A phenylalanine on one of the helices of our target, a TatD family deoxyribonuclease from an unclassified Cenarchaeum, offers a flat, oily ring for a binder to lean on. Our starting design, an 87-residue minibinder with three helices, gathers side chains around it. Every structure and binding effect here comes from computation, so however believable they look, none is a measurement.

Target: MKQTTPLYDAHIHLSDAHYSPHMEYILRGMDATNMVACCVSTNLEDSINTIQLSRMSPRVLPFVGIHPQFADTDDIQHISDIIHNQEIVGVGEMGLDPTYSVDMKTQKALFTTQLDMAEELNLPVSIHSRKSLDMILDILTSYSCRSLLHWFDGNKSNLRRAMDMGLYVSYGPLSVYASDKKRLLSLTHLDRLLIETDGPVSFSGCFCHMPAQLGFLPSVAFVAAEAFRYSYADMIEQLHSNMKSYLCNYLK

Starting binder: MTKEQKKMFKKYMKAAKKFQKDVKKKRKKLADGDDDDGGKTPTEKLADYVSLVMKLVKKLKKENGELSYEQLEFIIGDEYVYNVLLN

Structure prediction before any mutation:
């Protein structure tokens, strides 16, 4: 059996209860299709579950962190202990989102605390942004962390700035059927492009409001290949190279 | 596999073969400079294929509840079809 280049999901919530009844099958499916997943976490309990999941399969790469919706937590010291004492791949999901009830001062304090830890330990980060991208980009000017703006939802000016800063951006299943996302993808610097599903988030259009599964990922890779006029195989190699750069200290 | 799973596999394989054929034909037309027959782009053909697969998945869920482990593994394992199409 000949090994093919692995396909990486840069941002998925595999620890979500949606997946729990099917986890053995999901892990077997990842083996069969040669997929690897960056499994991100939203809070302490989720972070613990993500680490446990990563011990069931080397294809699950654990990211530990506190999402901005939970920024008023007492758990930051426990998260810090995990980040410093456990084998994790990165810090995430972190970020800023003014649509949540937690005030921005509290969200910013958590965001910068987690960025400080990631920078200290030379870990990549996965960043949530909604109505906050300019503020996130301003904050990131003070950091050198390898940073992913997951599910990029900025305008062309935001994308240009992110690319000038050397940040990674990712696109998900929306890019299969949304023309504005396909356009942004085509303008992304090729060596900073990642793809993801953000499962179990549901997608409309051709995905018929189904919760995302890892099996959606090849469709996103196909769209990326078409956007850059690459063969699928060449795009998979490029995405693998990009992920190696993003994860750097993990890939042996 | 059950009888229903074998039927689903046949429908899926037929849809995959149609998608492969349609994309290959469109790419050949574009390469030959015969680029605007008014038909769908490869990414639009992909969306049609994905829609067909999702409809099959929804039908199975309606008839059987959650997808079985074997059904999920089958659907996820179709990555080789995409590789054949692009190479």
């Amino acid at each position: 059996m000949k090994q093919t280049t692995p396909l990486y999901d840069a941002h998925i919530h595999l620890s979500d209860a949606h997946y729990s009844p099917h986890m053995e099958y999901i892990l077997r499916g990842m083996d069969a299709t040669n997929m690897v997943a960056c499994c991100v976490s939203t809070n302490l309990e989720d972070s613990i579950n993500t680490i446990q999941l990563s011990r069931m399969s080397p294809r699950v790469l654990p990211f530990v962190g506190i999402h901005p919706q939970f920024a008023d937590t007492d758990d930051i010291q426990h998260i810090s202990d995990i980040i410093h004492n456990q084998e994790i791949v990165g810090v995430g999901e972190m970020g800023l989102d003014p649509t949540y009830s937690v005030d921005m001062k509290t969200q910013k304090a958590l965001f910068t605390t987690q960025l400080d830890m990631a920078e200290e330990l030379n870990l990549p980060v996965s960043i949530h942004s909604r109505k906050s991208l300019d503020m996130i980009l301003d904050i990131l000017t003070s950091y050198s962390c390898r940073s992913l703006l997951h599910w990029f939802d900025g305008n062309k000016s935001n994308l240009r700035r992110a690319m000038d800063m050397g940040l990674y951006v990712s696109y998900g299943p929306l890019s299969v059927y949304a023309s504005d996302k396909k356009r942004l993808l085509s303008l992304t610097h090729l060596d900073r492009l990642l793809i993801e599903t953000d499962g179990p988030v549901s997608f409309s259009g051709c995905f018929c409001h189904m919760p995302a599964q890892l099996g959606f990922l090849p469709s996103v890779a196909f769209v990326a290949a078409e956007a850059f006029r690459y063969s699928y195989a060449d795009m998979i190699e490029q995405l693998h190279s990009n992920m190696k750069s993003y994860l750097c200290n993990y890939l042996k | 596999m059950t009888k229903e799973q074998k039927k689903m596999f046949k429908k899926y394989m037929k849809a995959a073969k149609k998608f492969q054929k349609d994309v290959k034909k469109k790419r050949k037309k574009l390469a030959d400079g015969d680029d605007d027959d008014g038909g769908k782009t490869p990414t639009e053909k992909l969306a049609d294929y994905v829609s067909l697969v999702m409809k099959l998945v929804k039908k199975l869920k309606k008839e059987n509840g959650e997808l079985s482990y074997e059904q999920l593994e089958f659907i996820i394992g179709d990555e080789y079809v995409y590789n054949v199409l692009l190479n």

That phenylalanine is the target's F222. The binder's first helix meets it through F19 and V23, while R27 forms a salt bridge with the target's E226. The second helix runs from F222 to a target loop containing C206, F207, C208 and M210, and the third reaches from around the target's H22 to its Y232. Substitutions are always in the binder, and each variant is compared with the baseline, the best design so far.

Q: What does D78V+Y80F do in the third helix?

A: Predicted affinity is higher, and this variant becomes the baseline. The substitutions remove a negative charge and a hydroxyl, making the helix more hydrophobic. Neither position touches the target consistently before or after, so the contacts leave the gain unexplained.

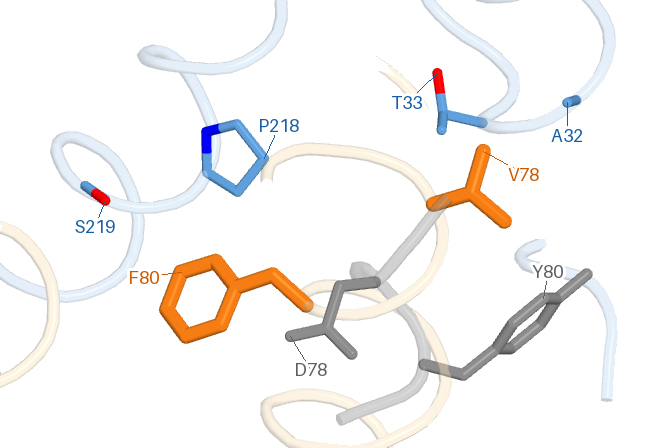
D78V+Y80F near target A32, T33, P218 and S219, with the old binder laid onto the new pose, old side chains in gray, new ones in orange and target residues in blue. Here and below, any dashes link polar atoms that lie close in one sampled model; a bond that most other predictions lack is treated as absent in the text.

Q: How about V23E+K58R, in the first and second helices?

A: Predicted affinity is much lower, so the baseline stays. V23 rests against the target's F222, while K58 lies along target C208 and M210 and hydrogen bonds to the C208 backbone. The variant has no reliable pose to inspect. A carboxylate beside an aromatic ring is a plausible problem, but arginine could also be responsible.

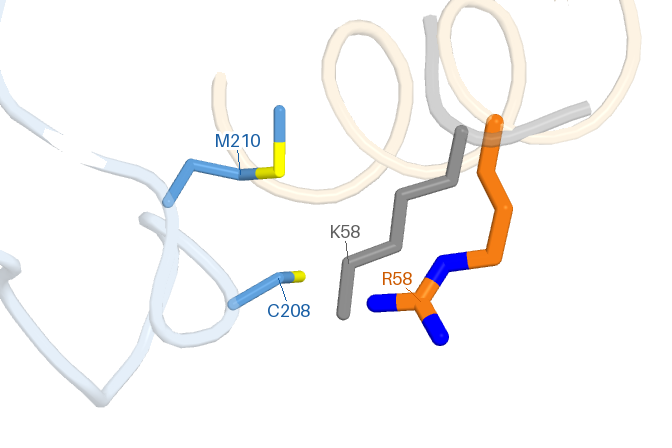
K58R with target C208 and M210.

Q: What happens with L85F, near the binder's C-terminus?

A: Predicted affinity is about the same, and leucine stays. L85 already touches the target's F222 and Y232. The larger ring keeps both and reaches P218 and S219 too, so there seems to be room here without much reward for filling it.

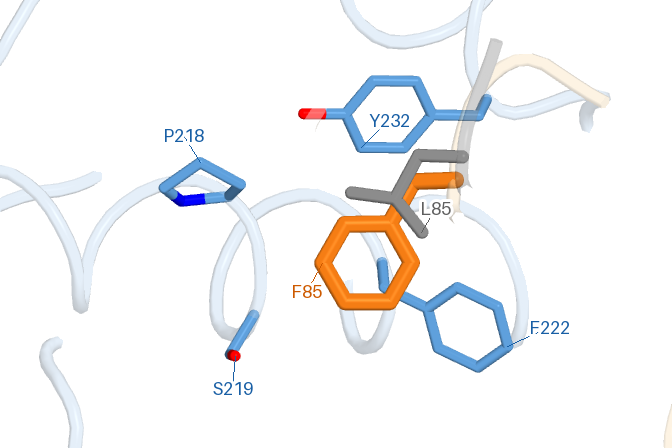
L85F among target P218, S219, F222 and Y232.

Q: And F19I, in the first helix?

A: This gives much lower predicted affinity and is dropped. The binder's F19 sits against the target's F222, whereas isoleucine makes no lasting contact. Both are hydrophobic, which suggests that the reach or flat shape of the ring matters.

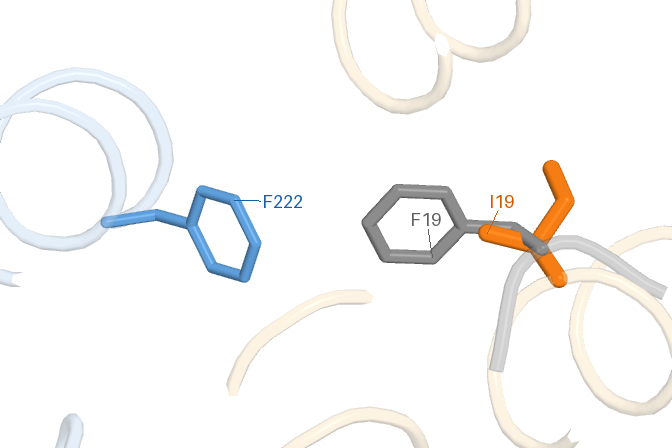
F19I beside target F222.

Q: What comes of Y82F, in the third helix?

A: Predicted affinity hardly moves, so Y82 remains. In this baseline the tyrosine has no consistent partner. Without the hydroxyl, the ring settles against the target's P218 and F222, and binder E66 gains a hydrogen bond to target H22, but these additions bring no clear benefit.

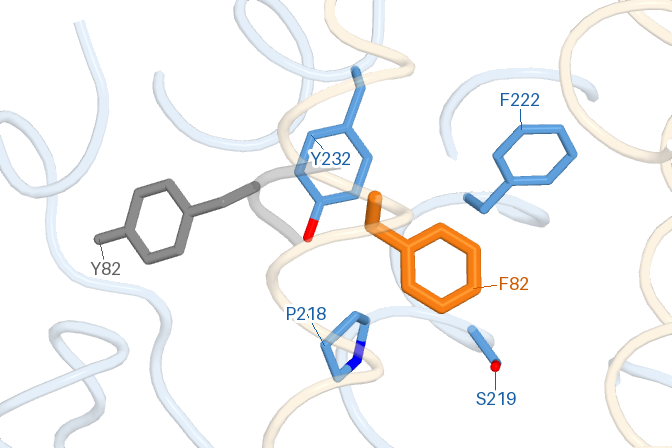
Y82F with target P218, S219, F222 and Y232, the old binder laid onto the new pose.

Q: What about F19A, back in the first helix?

A: Predicted affinity is far lower, and F19 stays. Alanine removes the ring that meets the target's F222, and where this variant would sit is uncertain. Together with the isoleucine result, this points to a need for a large aromatic side chain.

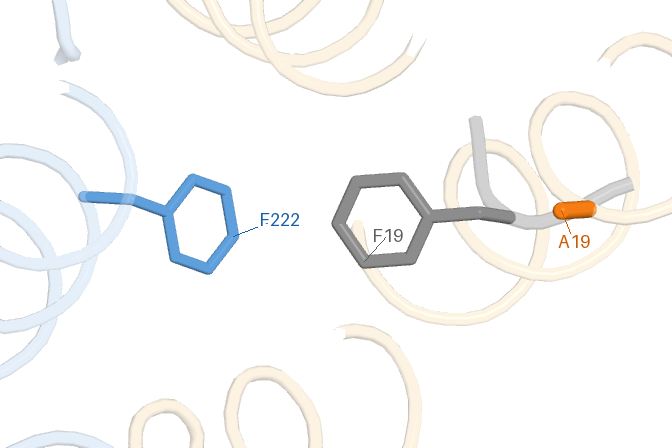
F19A and target F222, with the variant laid onto the earlier design's pose.

Q: How does K58W+I76W+Y82S fare?

A: It leaves predicted affinity about level and is not adopted. W58 keeps the target's M210 but gives up lysine's contact and hydrogen bond with C208. W76 leans on target G215, which isoleucine only grazes, and S82 brushes target M1. Gains and losses may cancel, or each may be small.

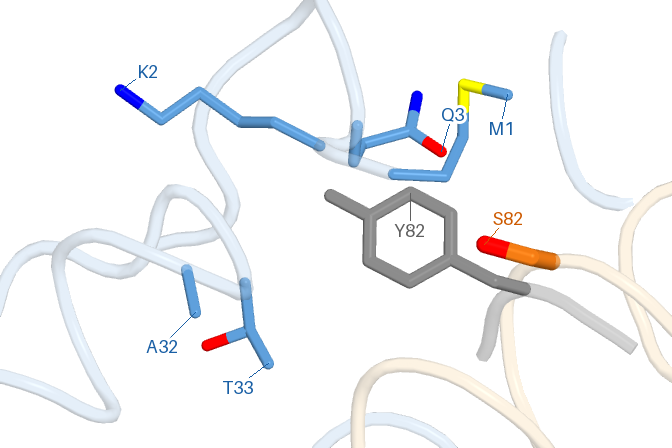
Y82S near target M1, K2, Q3, A32 and T33.

Q: What does F80W do in the third helix?

A: Predicted affinity is essentially unchanged, and F80 stays. Neither ring holds a contact with the target, so the extra bulk presumably has nothing to work on.

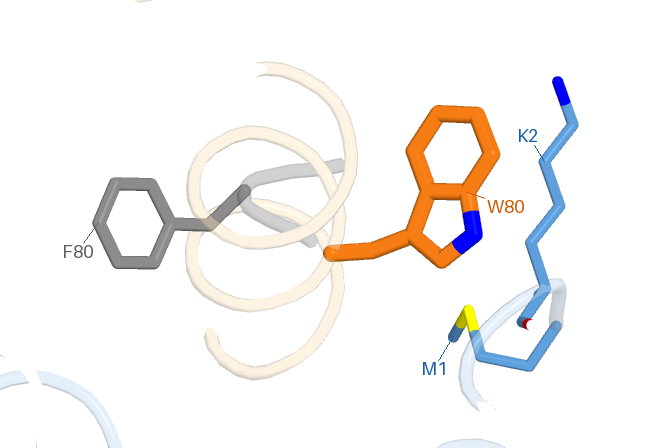
F80W near target M1 and K2, with the old binder laid onto the new pose.

Q: And L72S, earlier in that helix?

A: The baseline stands, with predicted affinity much the same. Leucine lies against the target's Q213, and serine hydrogen bonds to it instead. Elsewhere, binder T43 gains a hydrogen bond to target K182, and binder I76 meets target F216. Glutamine offers both a carbon chain and a polar tip, which may be why either partner serves.

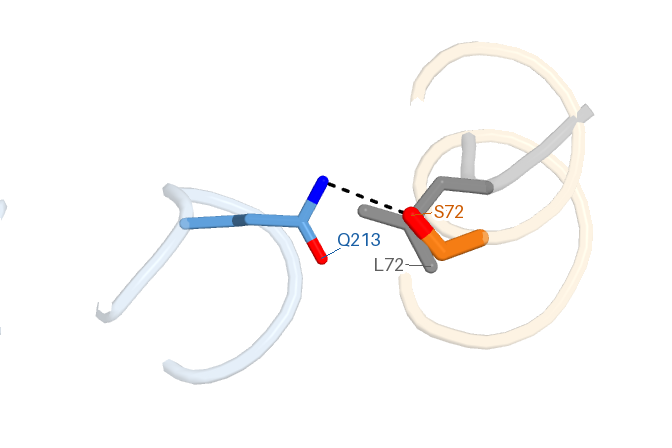
L72S next to target Q213.

Q: What happens with E70W, also in the third helix?

A: Predicted affinity is higher, making this the new baseline. Glutamate has no regular partner, while tryptophan nestles against the target's Y19, H22, I26 and Q213 and hydrogen bonds to H22. Its broad ring and NH group seem well suited to this partly polar patch. The pose also shifts, bringing binder K55, L67 and Y69 against target C208, Y25 and M210, respectively, so some of the gain may be indirect.

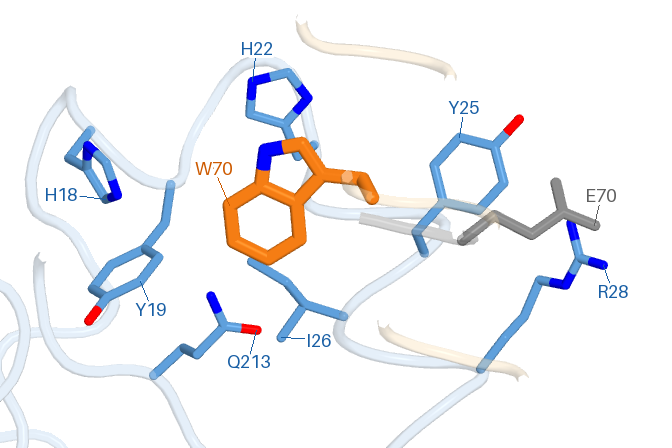
E70W with target Y19, H22, Y25, I26 and Q213.

Q: What is the effect of K55V+W70S?

A: Predicted affinity is lower, and the variant is set aside. In the second helix, valine loses lysine's contact with the target's C208. In the third, serine loses everything tryptophan does around target H22. Given the previous variant, the missing ring is the likelier cause, though the two substitutions are not separated.

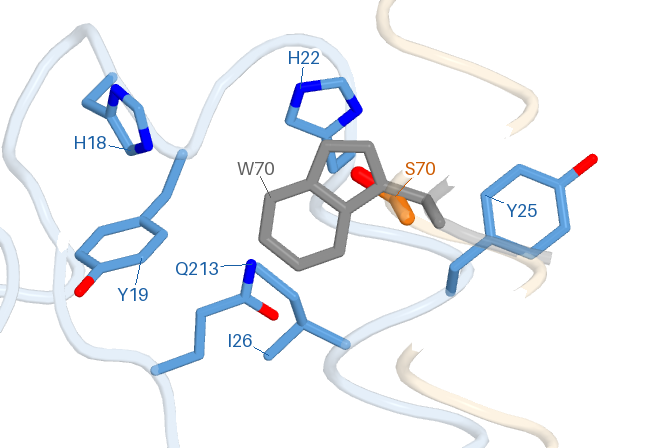
W70S with target Y19, H22, Y25, I26 and Q213.

Q: How about T41S+L67K+F74P?

A: Predicted affinity is much higher, and all three substitutions enter the baseline. Position 41, in a binder loop, stays clear of the target. In the third helix, K67 touches the target's Y25 as leucine does. F74 spreads over target R28, G29 and A32, while the compact proline meets only G29.

Elsewhere, binder K61, V78 and F80 gain contacts with target M210, A32 and P218, respectively, while binder K55, E66 and Y69 let go of target C208, H22 and M210. Proline may reshape the helix or let it sit closer, but no single substitution can be credited.

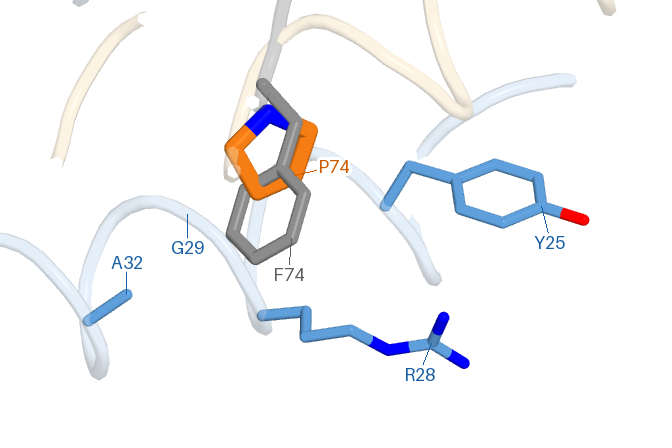
F74P against target Y25, R28, G29 and A32.

Q: What does L46R do in the second helix?

A: Predicted affinity is sharply lower, so leucine stays. L46 fits among the target's V176, S219 and F222. Arginine keeps the latter two and hydrogen bonds to S219, but loses V176. Farther away, binder K58 no longer rests on target C208, K67 leaves target Y25, and Y69 trades target Q213 for M210 and P211. A hydrogen bond probably cannot repay the cost of putting a charge in this largely hydrophobic spot.

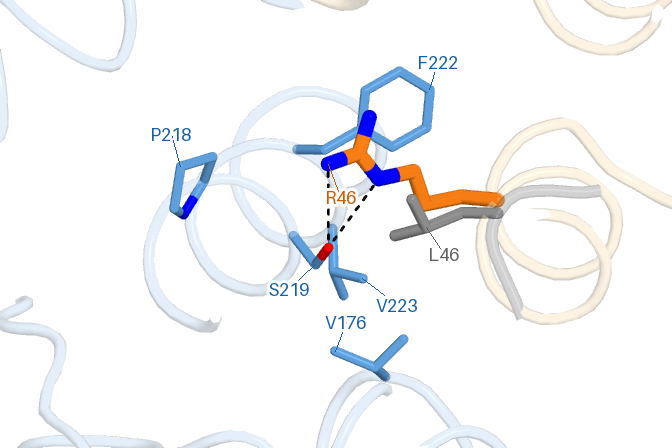
L46R among target V176, P218, S219, F222 and V223.

Q: And P42I+T43S+K61I, at the two ends of that helix?

A: There is no clear change in predicted affinity, and none is kept. I42 covers the target's F222 and E226 as proline does. S43 exchanges threonine's contacts with target V223 and E226 for a hydrogen bond to K182, and I61 only skims target M210, where lysine lies against it. Binder V23 and K67 lose their partners, while E66 hydrogen bonds to target H22. The helix ends appear fairly tolerant.

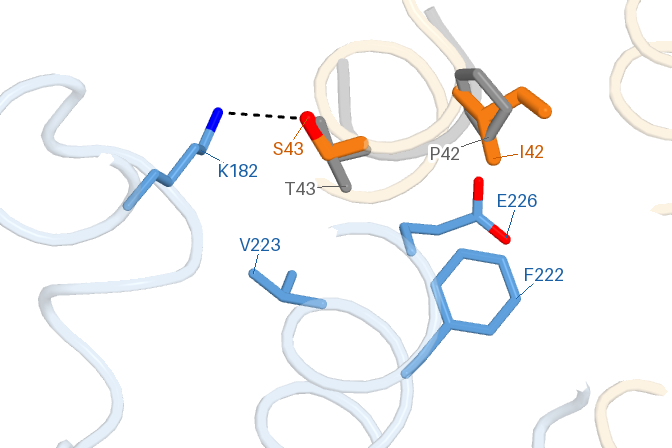
P42I+T43S with target K182, F222, V223 and E226.

Q: What comes of K58V+Q71R+F80E?

A: The variant has far lower predicted affinity and is discarded. V58 keeps the target's M210 but loses C208 and its backbone hydrogen bond. R71 still touches target Y25, but replaces glutamine's hydrogen bond to it with bonds to H22 and the P21 backbone. E80 loses phenylalanine's contact with target P218, and binder L46, K67 and W70 shed contacts too. Any of the substitutions could be responsible, although the earlier variant containing K58W loses the same C208 bond at no net cost.

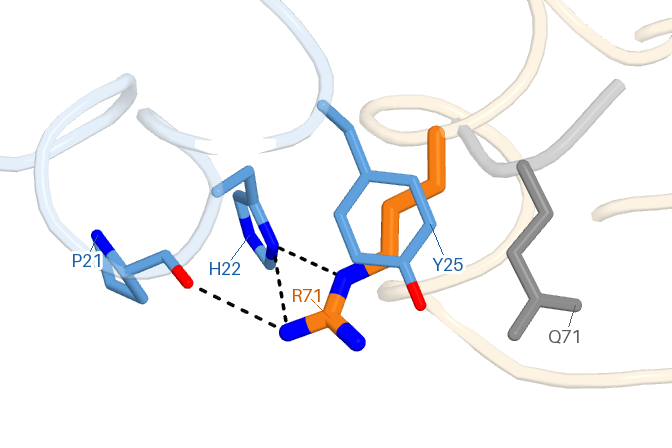
Q71R with target P21, H22 and Y25.

Q: How does S51K+V78A fare?

A: Predicted affinity stays roughly level, as does the choice of baseline. In the second helix, K51 still touches the target's C206, though the backbone-to-backbone hydrogen bond seen with serine is gone. In the third, A78 meets target A32 just as valine does, so a smaller side chain seems sufficient.

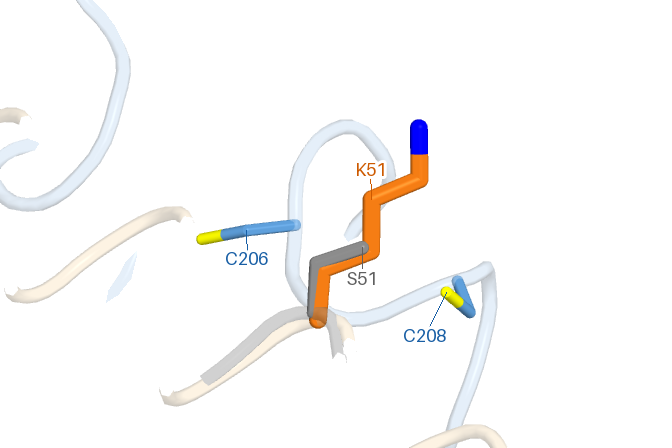
S51K beside target C206 and C208.

Q: What about S51K alone?

A: Predicted affinity is again about the same, and S51 stays. Lysine keeps the contact with the target's C206 without the backbone hydrogen bond. Binder Y82 gains a hydrogen bond to the backbone of target Q3, while K67 leaves target Y25. The bond to C206 therefore looks dispensable.

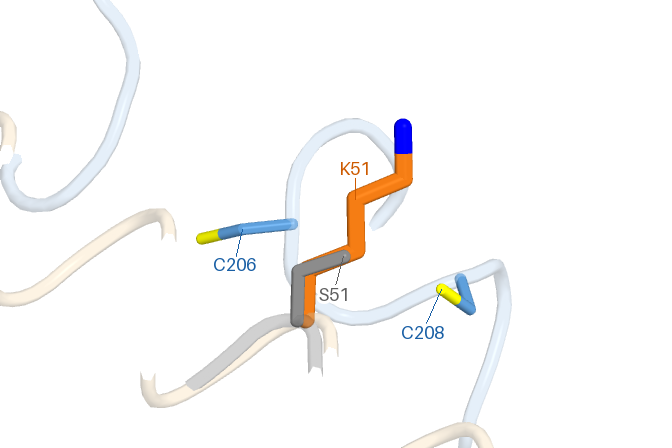
S51K without a partner substitution, beside target C206 and C208.

The best design overall carries T41S+L67K+E70W+F74P+D78V+Y80F. Its predicted affinity is much higher than that of the starting binder, and its interface is modelled with confidence.

Final binder: MTKEQKKMFKKYMKAAKKFQKDVKKKRKKLADGDDDDGGKSPTEKLADYVSLVMKLVKKLKKENGEKSYWQLEPIIGVEFVYNVLLN

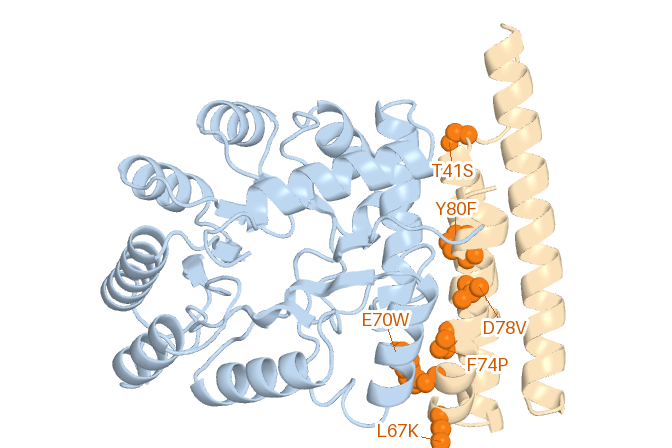
The final complex, with the target in pale blue, the binder in pale orange and side chains that differ from the start as orange spheres.

So what does this target want? The predictions favor a hydrophobic collar around its F222, with an aromatic ring at binder position 19 and a nonpolar residue such as leucine at 46, accompanied by V23, P42 and either leucine or phenylalanine at 85. They also favor tryptophan at binder position 70, against the target's H22, Y25, I26 and Q213. Between these sites, binder V50, M54 and K58 cover the target loop from C206 to M210, though V50 and M54 are untested, as is the R27 salt bridge. Proline at 74 and valine at 78 lie against the target's G29 and A32, and F80 meets its P218, but their support comes from combined substitutions.

The clearest things to avoid are shrinking binder F19 and putting arginine at 46. Acidic residues at 23 or 80 and the loss of W70 are also suspect, though each accompanies other changes. Binder positions 51, 72 and 82 are more forgiving, and extra contacts alone are no promise of higher predicted affinity.